Nanobody mutants against a Deinococcus LprI-like protein

Target, the lysozyme inhibitor LprI-like N-terminal domain-containing protein from Deinococcus: MQRMLRNFTAAVLVAAGMTAGGTAQAQNNCNTPGNSFEDVYCLSKVFVKADDDLNVAYQKLLKRLSPRAQATLRRTQRAWVSARNTDCTATDSKMGDIIYIGCAVDRTTARTNFLNDRYRECISSGCQPAKLNE

Starting nanobody, numbered sequentially along the chain: QVQLQESGGGLVEAGGSLRLSCLGSGLTISYIDMGWFRQAPGKEREFVASISNSGGSTNYADSVKGRFTISRDNAKNTVYLQMSSLKPEDTAVYYCAGLTPGRTLVWGQGTQVTVSS

Here is the predicted structure of the unmutated complex.
């Protein structure tokens, strides 16, 4: 699971050749007037940070879950990663592989919020394993 | 799979010139805007130059204006960066980039340029 998430992110980052900057920096800087190359490069950094945040949230939640709930989360997270790849990429015969960075950022942020909500339940009223099937 | 391949990097004395090439080995560059970035050790990757798919519009970072020229030959599926009046500050790995319709960048593997004083 984690290796697949890193591989998707690593493929994007290795192709982009980025060294990761801060999260808020990348988001804030993407509104600076500039050419399209600088804007898209900035969005790629935002995605790297969003994906790192997802992995942190996933690992924090995993540590709070029973072995059975962990198995559920690992399965549904793998399916979610696959769906993000399918929904946010395309292949074009002339332009090669296309990554819709905005799609990827939005999906990743939403999933991180979902995992953090499940974590907050675990540390308050108790984990909600039935919700991990989403 | 490698879709862009840079070449032409090397060691050059300050004041010298180099020409970098970027071959579209896995994509057709005539449909996309092309550009160059560079990354010095320990620094963020930075924009250098770009050229529109038709070749009619170019853009340059202030640090290279007047010294670097980007061009393209769509028939050869190749983009060039002619670098002149090179300074030690130009030492970096130079990356070719293609801007896809999905608002992402396709990168090459990079080519090292080292400018000795």
């Amino acid at each position: 699971m984690q290796r697949m998430l890193r591989n998707f992110t690593a493929a994007v980052l290795v192709a982009a050749g980025m060294t990761a900057g801060g999260t808020a920096q990348a988001q804030n800087n993407c509104n600076t007037p500039g050419n399209s190359f600088e804007d898209v490069y900035c969005l790629s950094k935002v995605f790297v940070k969003a994906d790192d945040d997802l992995n942190v949230a996933y690992q924090k939640l995993l540590k709070r879950l029973s072995p059975r709930a962990q198995a559920t989360l690992r399965r549904t997270q793998r399916a979610w990663v696959s769906a993000r790849n399918t929904d946010c990429t395309a292949t074009d015969s002339k332009m090669g592989d296309i990554i819709y960075i905005g799609c990827a950022v939005d999906r990743t942020t939403a999933r991180t919020n979902f995992l953090n909500d499940r974590y907050r339940e675990c540390i308050s009223s108790g984990c909600q394993p039935a919700k991990l099937n989403e | 799979q490698v879709q862009l391949q840079e070449s032409g990097g090397g060691l050059v004395e300050a004041g010298g010139s180099l020409r970098l090439s970027c071959l579209g080995s896995g994509l057709t560059i005539s449909y996309i805007d092309m550009g160059w970035f560079r990354q010095a050790p320990g620094k963020e990757r930075e924009f250098v130059a770009s050229i529109s798919n038709s070749g009619g519009s170019t853009n340059y970072a202030d640090s290279v204006k007047g010294r670097f020229t980007i061009s393209r030959d769509n028939a050869k599926n190749t983009v060039y960066l002619q670098m002149s009046s090179l300074k030690p500050e130009d030492t970096a790995v130079y990356y070719c980039a293609g801007l896809t319709p999905g608002r992402t960048l396709v990168w090459g593997q990079g080519t090292q340029v080292t400018v000795s004083s």

All structures and binding effects described here were predicted by computation, and none was measured.

The first mutant, p.Ile32Val in CDR1, seemed to help predicted binding and became the baseline. Both isoleucine and the shorter valine lay against target Met95, so that contact did not explain the gain. Elsewhere, binder Glu44 reached target Ala16 and Tyr41, while binder Arg45 left that tyrosine and formed a backbone hydrogen bond with target Ala15.

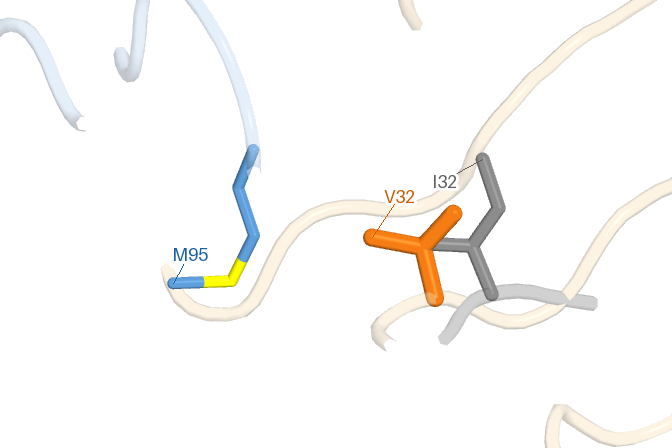
The p.Ile32Val site beside target Met95, with the old side chain gray, the new one orange and the target blue. Each close-up shows one of several predicted models, with close polar atoms joined by dashes; the description keeps to bonds found in a majority of the models.

What p.Leu99Arg, p.Arg103Thr and p.Thr104Ala in CDR3 did to predicted binding was strengthen it, and all were kept. Binder Arg99 still covered target Phe37 and Val40 and now hydrogen-bonded to target Ser36, a role suited to its long stem and polar tip. Position 103 moved from target Val40 to Ile98 and Tyr100. Binder Ala104 stayed against target Phe8 and Ile99, pairing backbone to backbone with the latter. Credit could not be divided among the mutations.

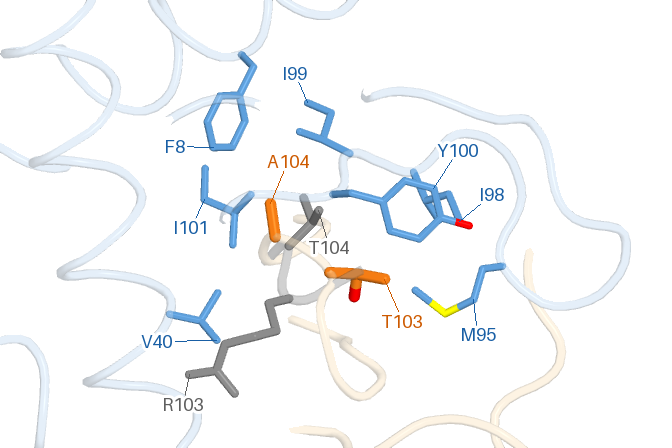
Mutations p.Thr104Ala and p.Arg103Thr with target Phe8, Val40, Ile98, Ile99 and Tyr100.

In the modelled complex, the p.Ala104Leu mutant bound far less favorably than the baseline and was dropped. Alanine had fitted against target Phe8 and Ile99, but with leucine the nanobody could not be placed reliably. The larger side chain may have crowded the backbone pairing between CDR3 and the target strand.

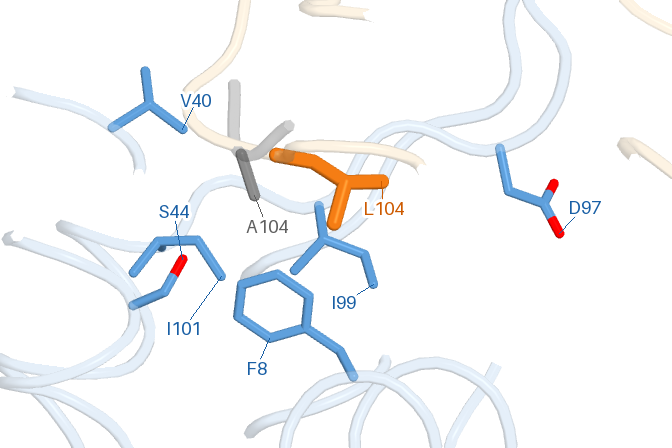
Mutation p.Ala104Leu among target Phe8, Val40, Ser44, Ile99 and Ile101.

In the mutant combining p.Ile29Val in CDR1 with p.Thr100Arg and p.Pro101Asp in CDR3, the predicted interaction was strengthened, and it became the baseline. Binder Arg100 touched target Met95 as threonine had, and positions 29 and 101 made no lasting contact before or after. The hydrogen bond from binder Arg99 to target Ser36 disappeared. The contacts left this improvement unexplained.

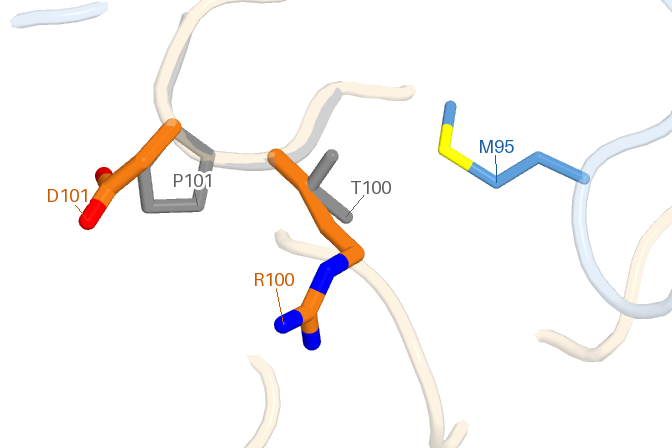
Mutations p.Thr100Arg and p.Pro101Asp with target Met95.

Together, p.Gly26Arg, p.Ser50Gly and p.Gly102Phe, one in each CDR, seemed to hurt predicted binding badly and were discarded. Binder Arg26 only grazed target Lys94 through Asp97, and position 50 lost most of its contact with target Phe37. Binder Phe102 retained the backbone hydrogen bond with target Ile101. Lost packing or the loss of flexible glycines could have been responsible.

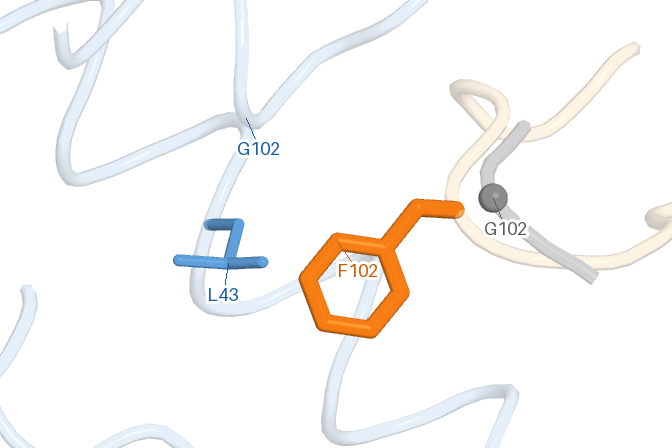
Mutation p.Gly102Phe with target Leu43 and Gly102, the old binder overlaid on the new pose.

What p.Gly26Ser did to predicted binding was leave it about as it was, so glycine stayed. Either residue merely brushed target Met95 and Gly96, suggesting room for a small side chain at this edge of CDR1.

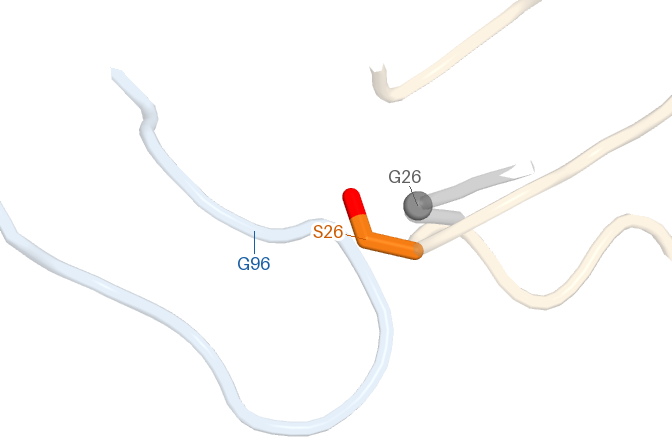
Mutation p.Gly26Ser near target Gly96.

When modelled with the target, the mutant carrying p.Tyr31Arg in CDR1 and p.Thr103Leu and p.Leu105Phe in CDR3 bound far less favorably than the baseline and was rejected. Binder Tyr31 had met target Lys94, binder Thr103 had met target Ile98, and binder Leu105 had nestled among target Phe37, Val40 and Tyr41. No dependable arrangement emerged for the mutant. Charge repulsion near the lysine and crowding by phenylalanine were both plausible, but neither was isolated.

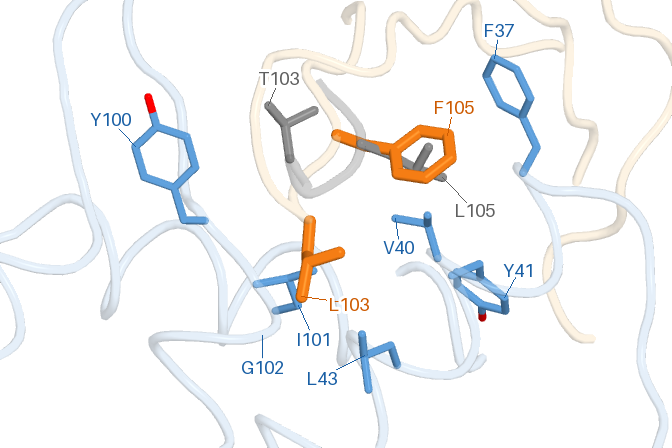
Mutations p.Thr103Leu and p.Leu105Phe overlaid on the earlier design's pose, with target Phe37, Val40, Tyr41 and Tyr100.

With p.Arg99Glu, p.Arg100Lys and p.Thr103Leu in CDR3, the predicted interaction was greatly weakened, and the baseline stood. Binder Glu99 hydrogen-bonded to target Ser36 but lost target Val40. Binder Lys100 kept target Met95, and position 103 shifted from target Ile98 to Tyr100. A shorter, acidic residue at 99 may have suited the hydrophobic helix face poorly, though the other mutations could have contributed.

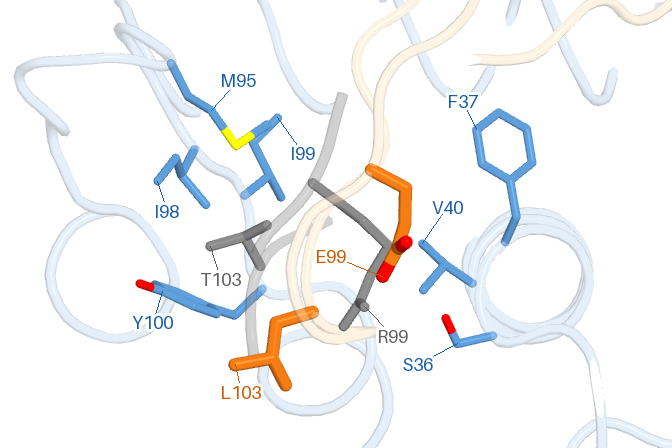
Mutations p.Arg99Glu and p.Thr103Leu with target Ser36, Phe37, Val40, Ile98 and Tyr100.

The reversions p.Val32Ile and p.Arg99Leu, combined with p.Ala104Ser, seemed to hurt predicted binding and were not kept. Positions 32 and 99 held the same partners. Binder Ser104 still hydrogen-bonded to target Ile99, but lost the backbone-to-backbone pairing and the contact with target Phe8. Binder Gln3 also lost its hydrogen bonds to the backbone of target Met95 and Asp97, hinting at a poorer fit along the strand.

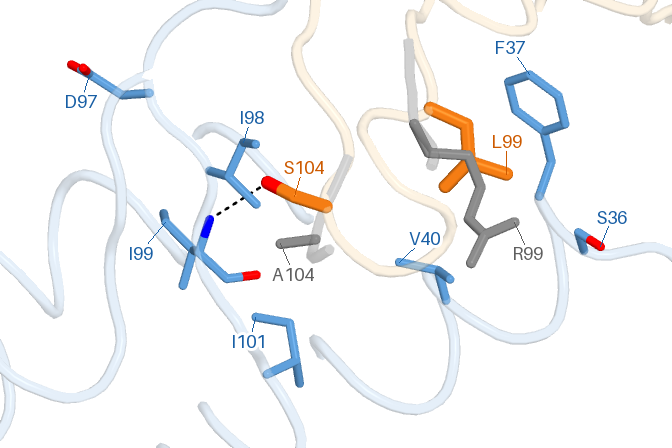
Mutations p.Ala104Ser and p.Arg99Leu with target Ser36, Phe37, Val40, Ile98 and Ile99.

What p.Leu27Val in CDR1 did to predicted binding was weaken it, so leucine remained. Leucine had rested on target Met95, whereas valine scarcely reached it and was probably too short. In the framework, binder Gln39 also lost its hydrogen bonds to the backbone of target Val14 and Ala15.

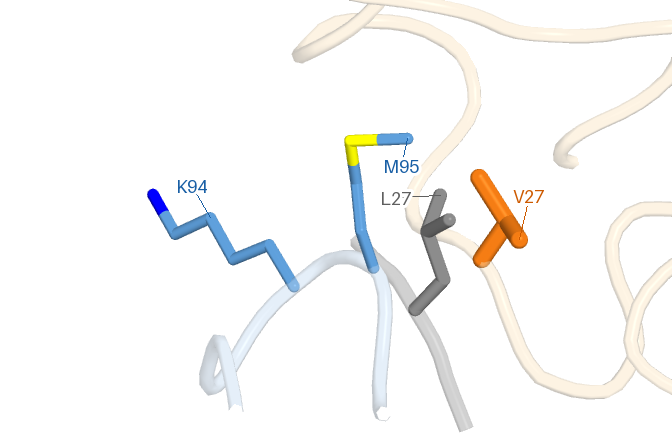
Mutation p.Leu27Val beside target Lys94 and Met95.

In the computed complex, the mutant with p.Asp33Asn, p.Asn59Ser and p.Arg100Asp, spanning all three CDRs, bound far less favorably than the baseline and was set aside. Position 33 stayed on target Phe37, and position 59 remained at the fringe of target Asn35. Binder Asp100 largely lost arginine's contact with target Met95. That short, charged side chain may have covered methionine poorly, but it was not tested alone.

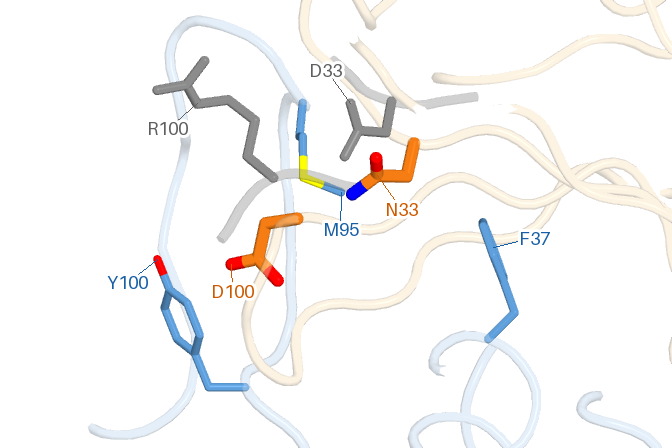
Mutations p.Asp33Asn and p.Arg100Asp with target Phe37, Met95 and Tyr100.

In the CDR3 mutant with p.Arg99Leu, p.Thr103Asn and p.Ala104Leu, the predicted interaction was much weakened, leaving the baseline in place. Positions 99 and 103 kept their partners. Binder Leu104 reached target Ala11, Val12, Ala15 and Ile101, but gave up target Phe8 and the backbone bond with target Ile99. Added hydrophobic contact apparently did not compensate, consistent with the result for p.Ala104Leu alone.

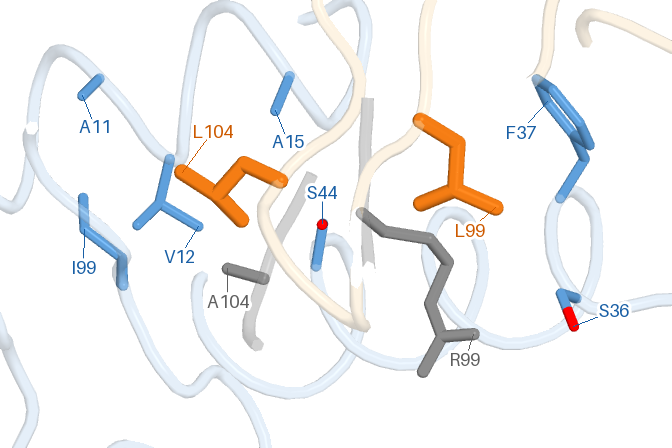
Mutations p.Ala104Leu and p.Arg99Leu with target Ala11, Val12, Ala15, Phe37 and Ile99.

The CDR1 mutation p.Tyr31Phe seemed not to matter for predicted binding, and tyrosine was retained. Both rings lay against target Lys94, suggesting that the hydroxyl contributed little.

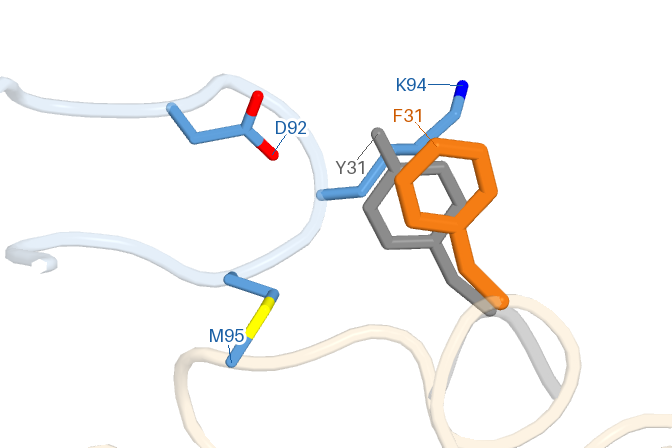
Mutation p.Tyr31Phe with target Asp92, Lys94 and Met95.

The effect of p.Tyr31His was to leave predicted binding roughly unchanged, and it was not adopted. Histidine's smaller ring also rested on target Lys94. A new salt bridge between binder Arg100 and target Asp92 brought no evident net benefit.

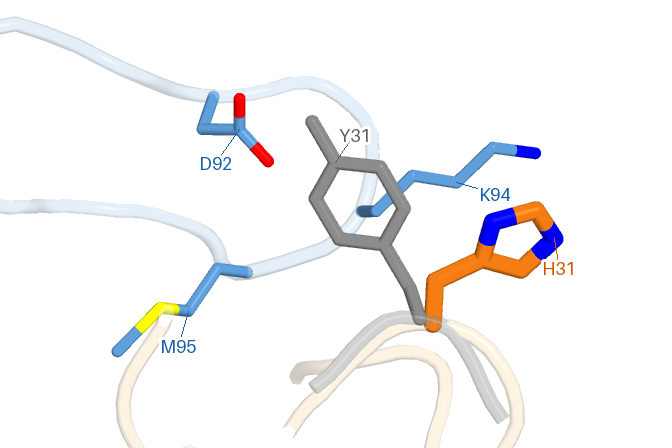
Mutation p.Tyr31His with target Asp92, Lys94 and Met95.

In the modelled complex, the CDR3 mutant with p.Arg99Leu, p.Thr103Pro and p.Ala104Met bound far less favorably than the baseline and was dropped. Position 99 kept its contacts, but position 103 moved from target Ile98 to Val40. Binder Met104 touched target Phe8 while losing target Ile99, backbone bond included. Proline's rigidity and methionine's bulk could each have disturbed the pairing.

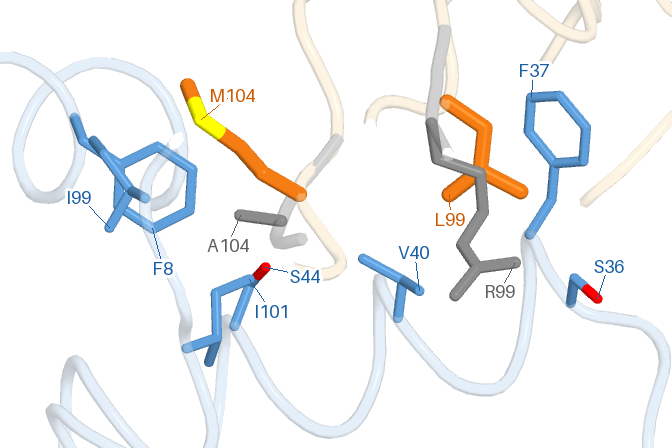
Mutations p.Ala104Met and p.Arg99Leu with target Phe8, Ser36, Phe37, Val40 and Ile99.

With p.Leu27Val, p.Ser50Gly and p.Gly102Tyr, one in each CDR, the predicted interaction was weakened, and the baseline was kept. Binder Val27 did reach target Met95 here, so length alone could not fully explain its earlier result. Binder Tyr102 preserved the backbone bond with target Ile101. Position 50 again nearly lost target Phe37, and binder Arg99 left target Val40, so looser packing on the helix may have contributed.

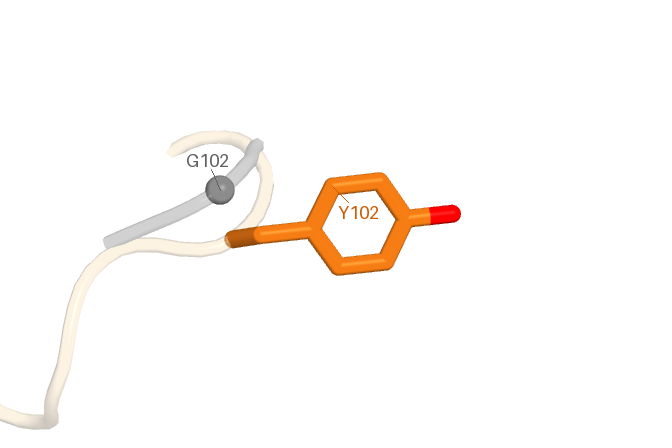
Mutation p.Gly102Tyr, with no target residue near enough to be drawn.

The best design was the fourth mutant, predicted to bind far better than the starting nanobody and with a confidently modelled interface. It carried p.Ile29Val, p.Ile32Val, p.Leu99Arg, p.Thr100Arg, p.Pro101Asp, p.Arg103Thr and p.Thr104Ala.

Final sequence: QVQLQESGGGLVEAGGSLRLSCLGSGLTVSYVDMGWFRQAPGKEREFVASISNSGGSTNYADSVKGRFTISRDNAKNTVYLQMSSLKPEDTAVYYCAGRRDGTALVWGQGTQVTVSS

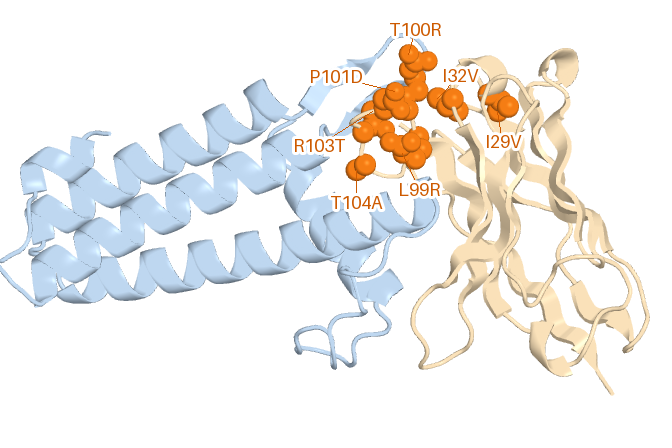
The whole final complex, with the target pale blue, the binder pale orange and side chains that differ from the start as orange spheres.

The predictions favored a binder that covered the target helix at Phe37, Val40 and Tyr41. It did so with aromatic and aliphatic side chains at binder Phe37, Phe47, Leu105 and Trp107, supported by Asp33, Ser50, Ala97 and the long Arg99. Nearby, the polar framework residues Gln39, Glu44 and Arg45 between them engaged target Val14, Ala15, Tyr41 and Lys45.

They also favored backbone pairing of binder Gly102 and Ala104 with target Ile101 and Ile99, with a small nonpolar side chain at 104 and threonine at 103. Target Met95 was best served by leucine at binder position 27, valine at 32 and, less certainly, arginine at 100. Tyrosine, phenylalanine and histidine were about equal at 31.

The clearest changes to avoid were leucine at 104 and valine at 27. The predictions also disfavored acidic residues at 99 or 100, glycine at 50, aromatic residues at 102 or 105, and serine or methionine at 104, although these were seen only alongside other mutations.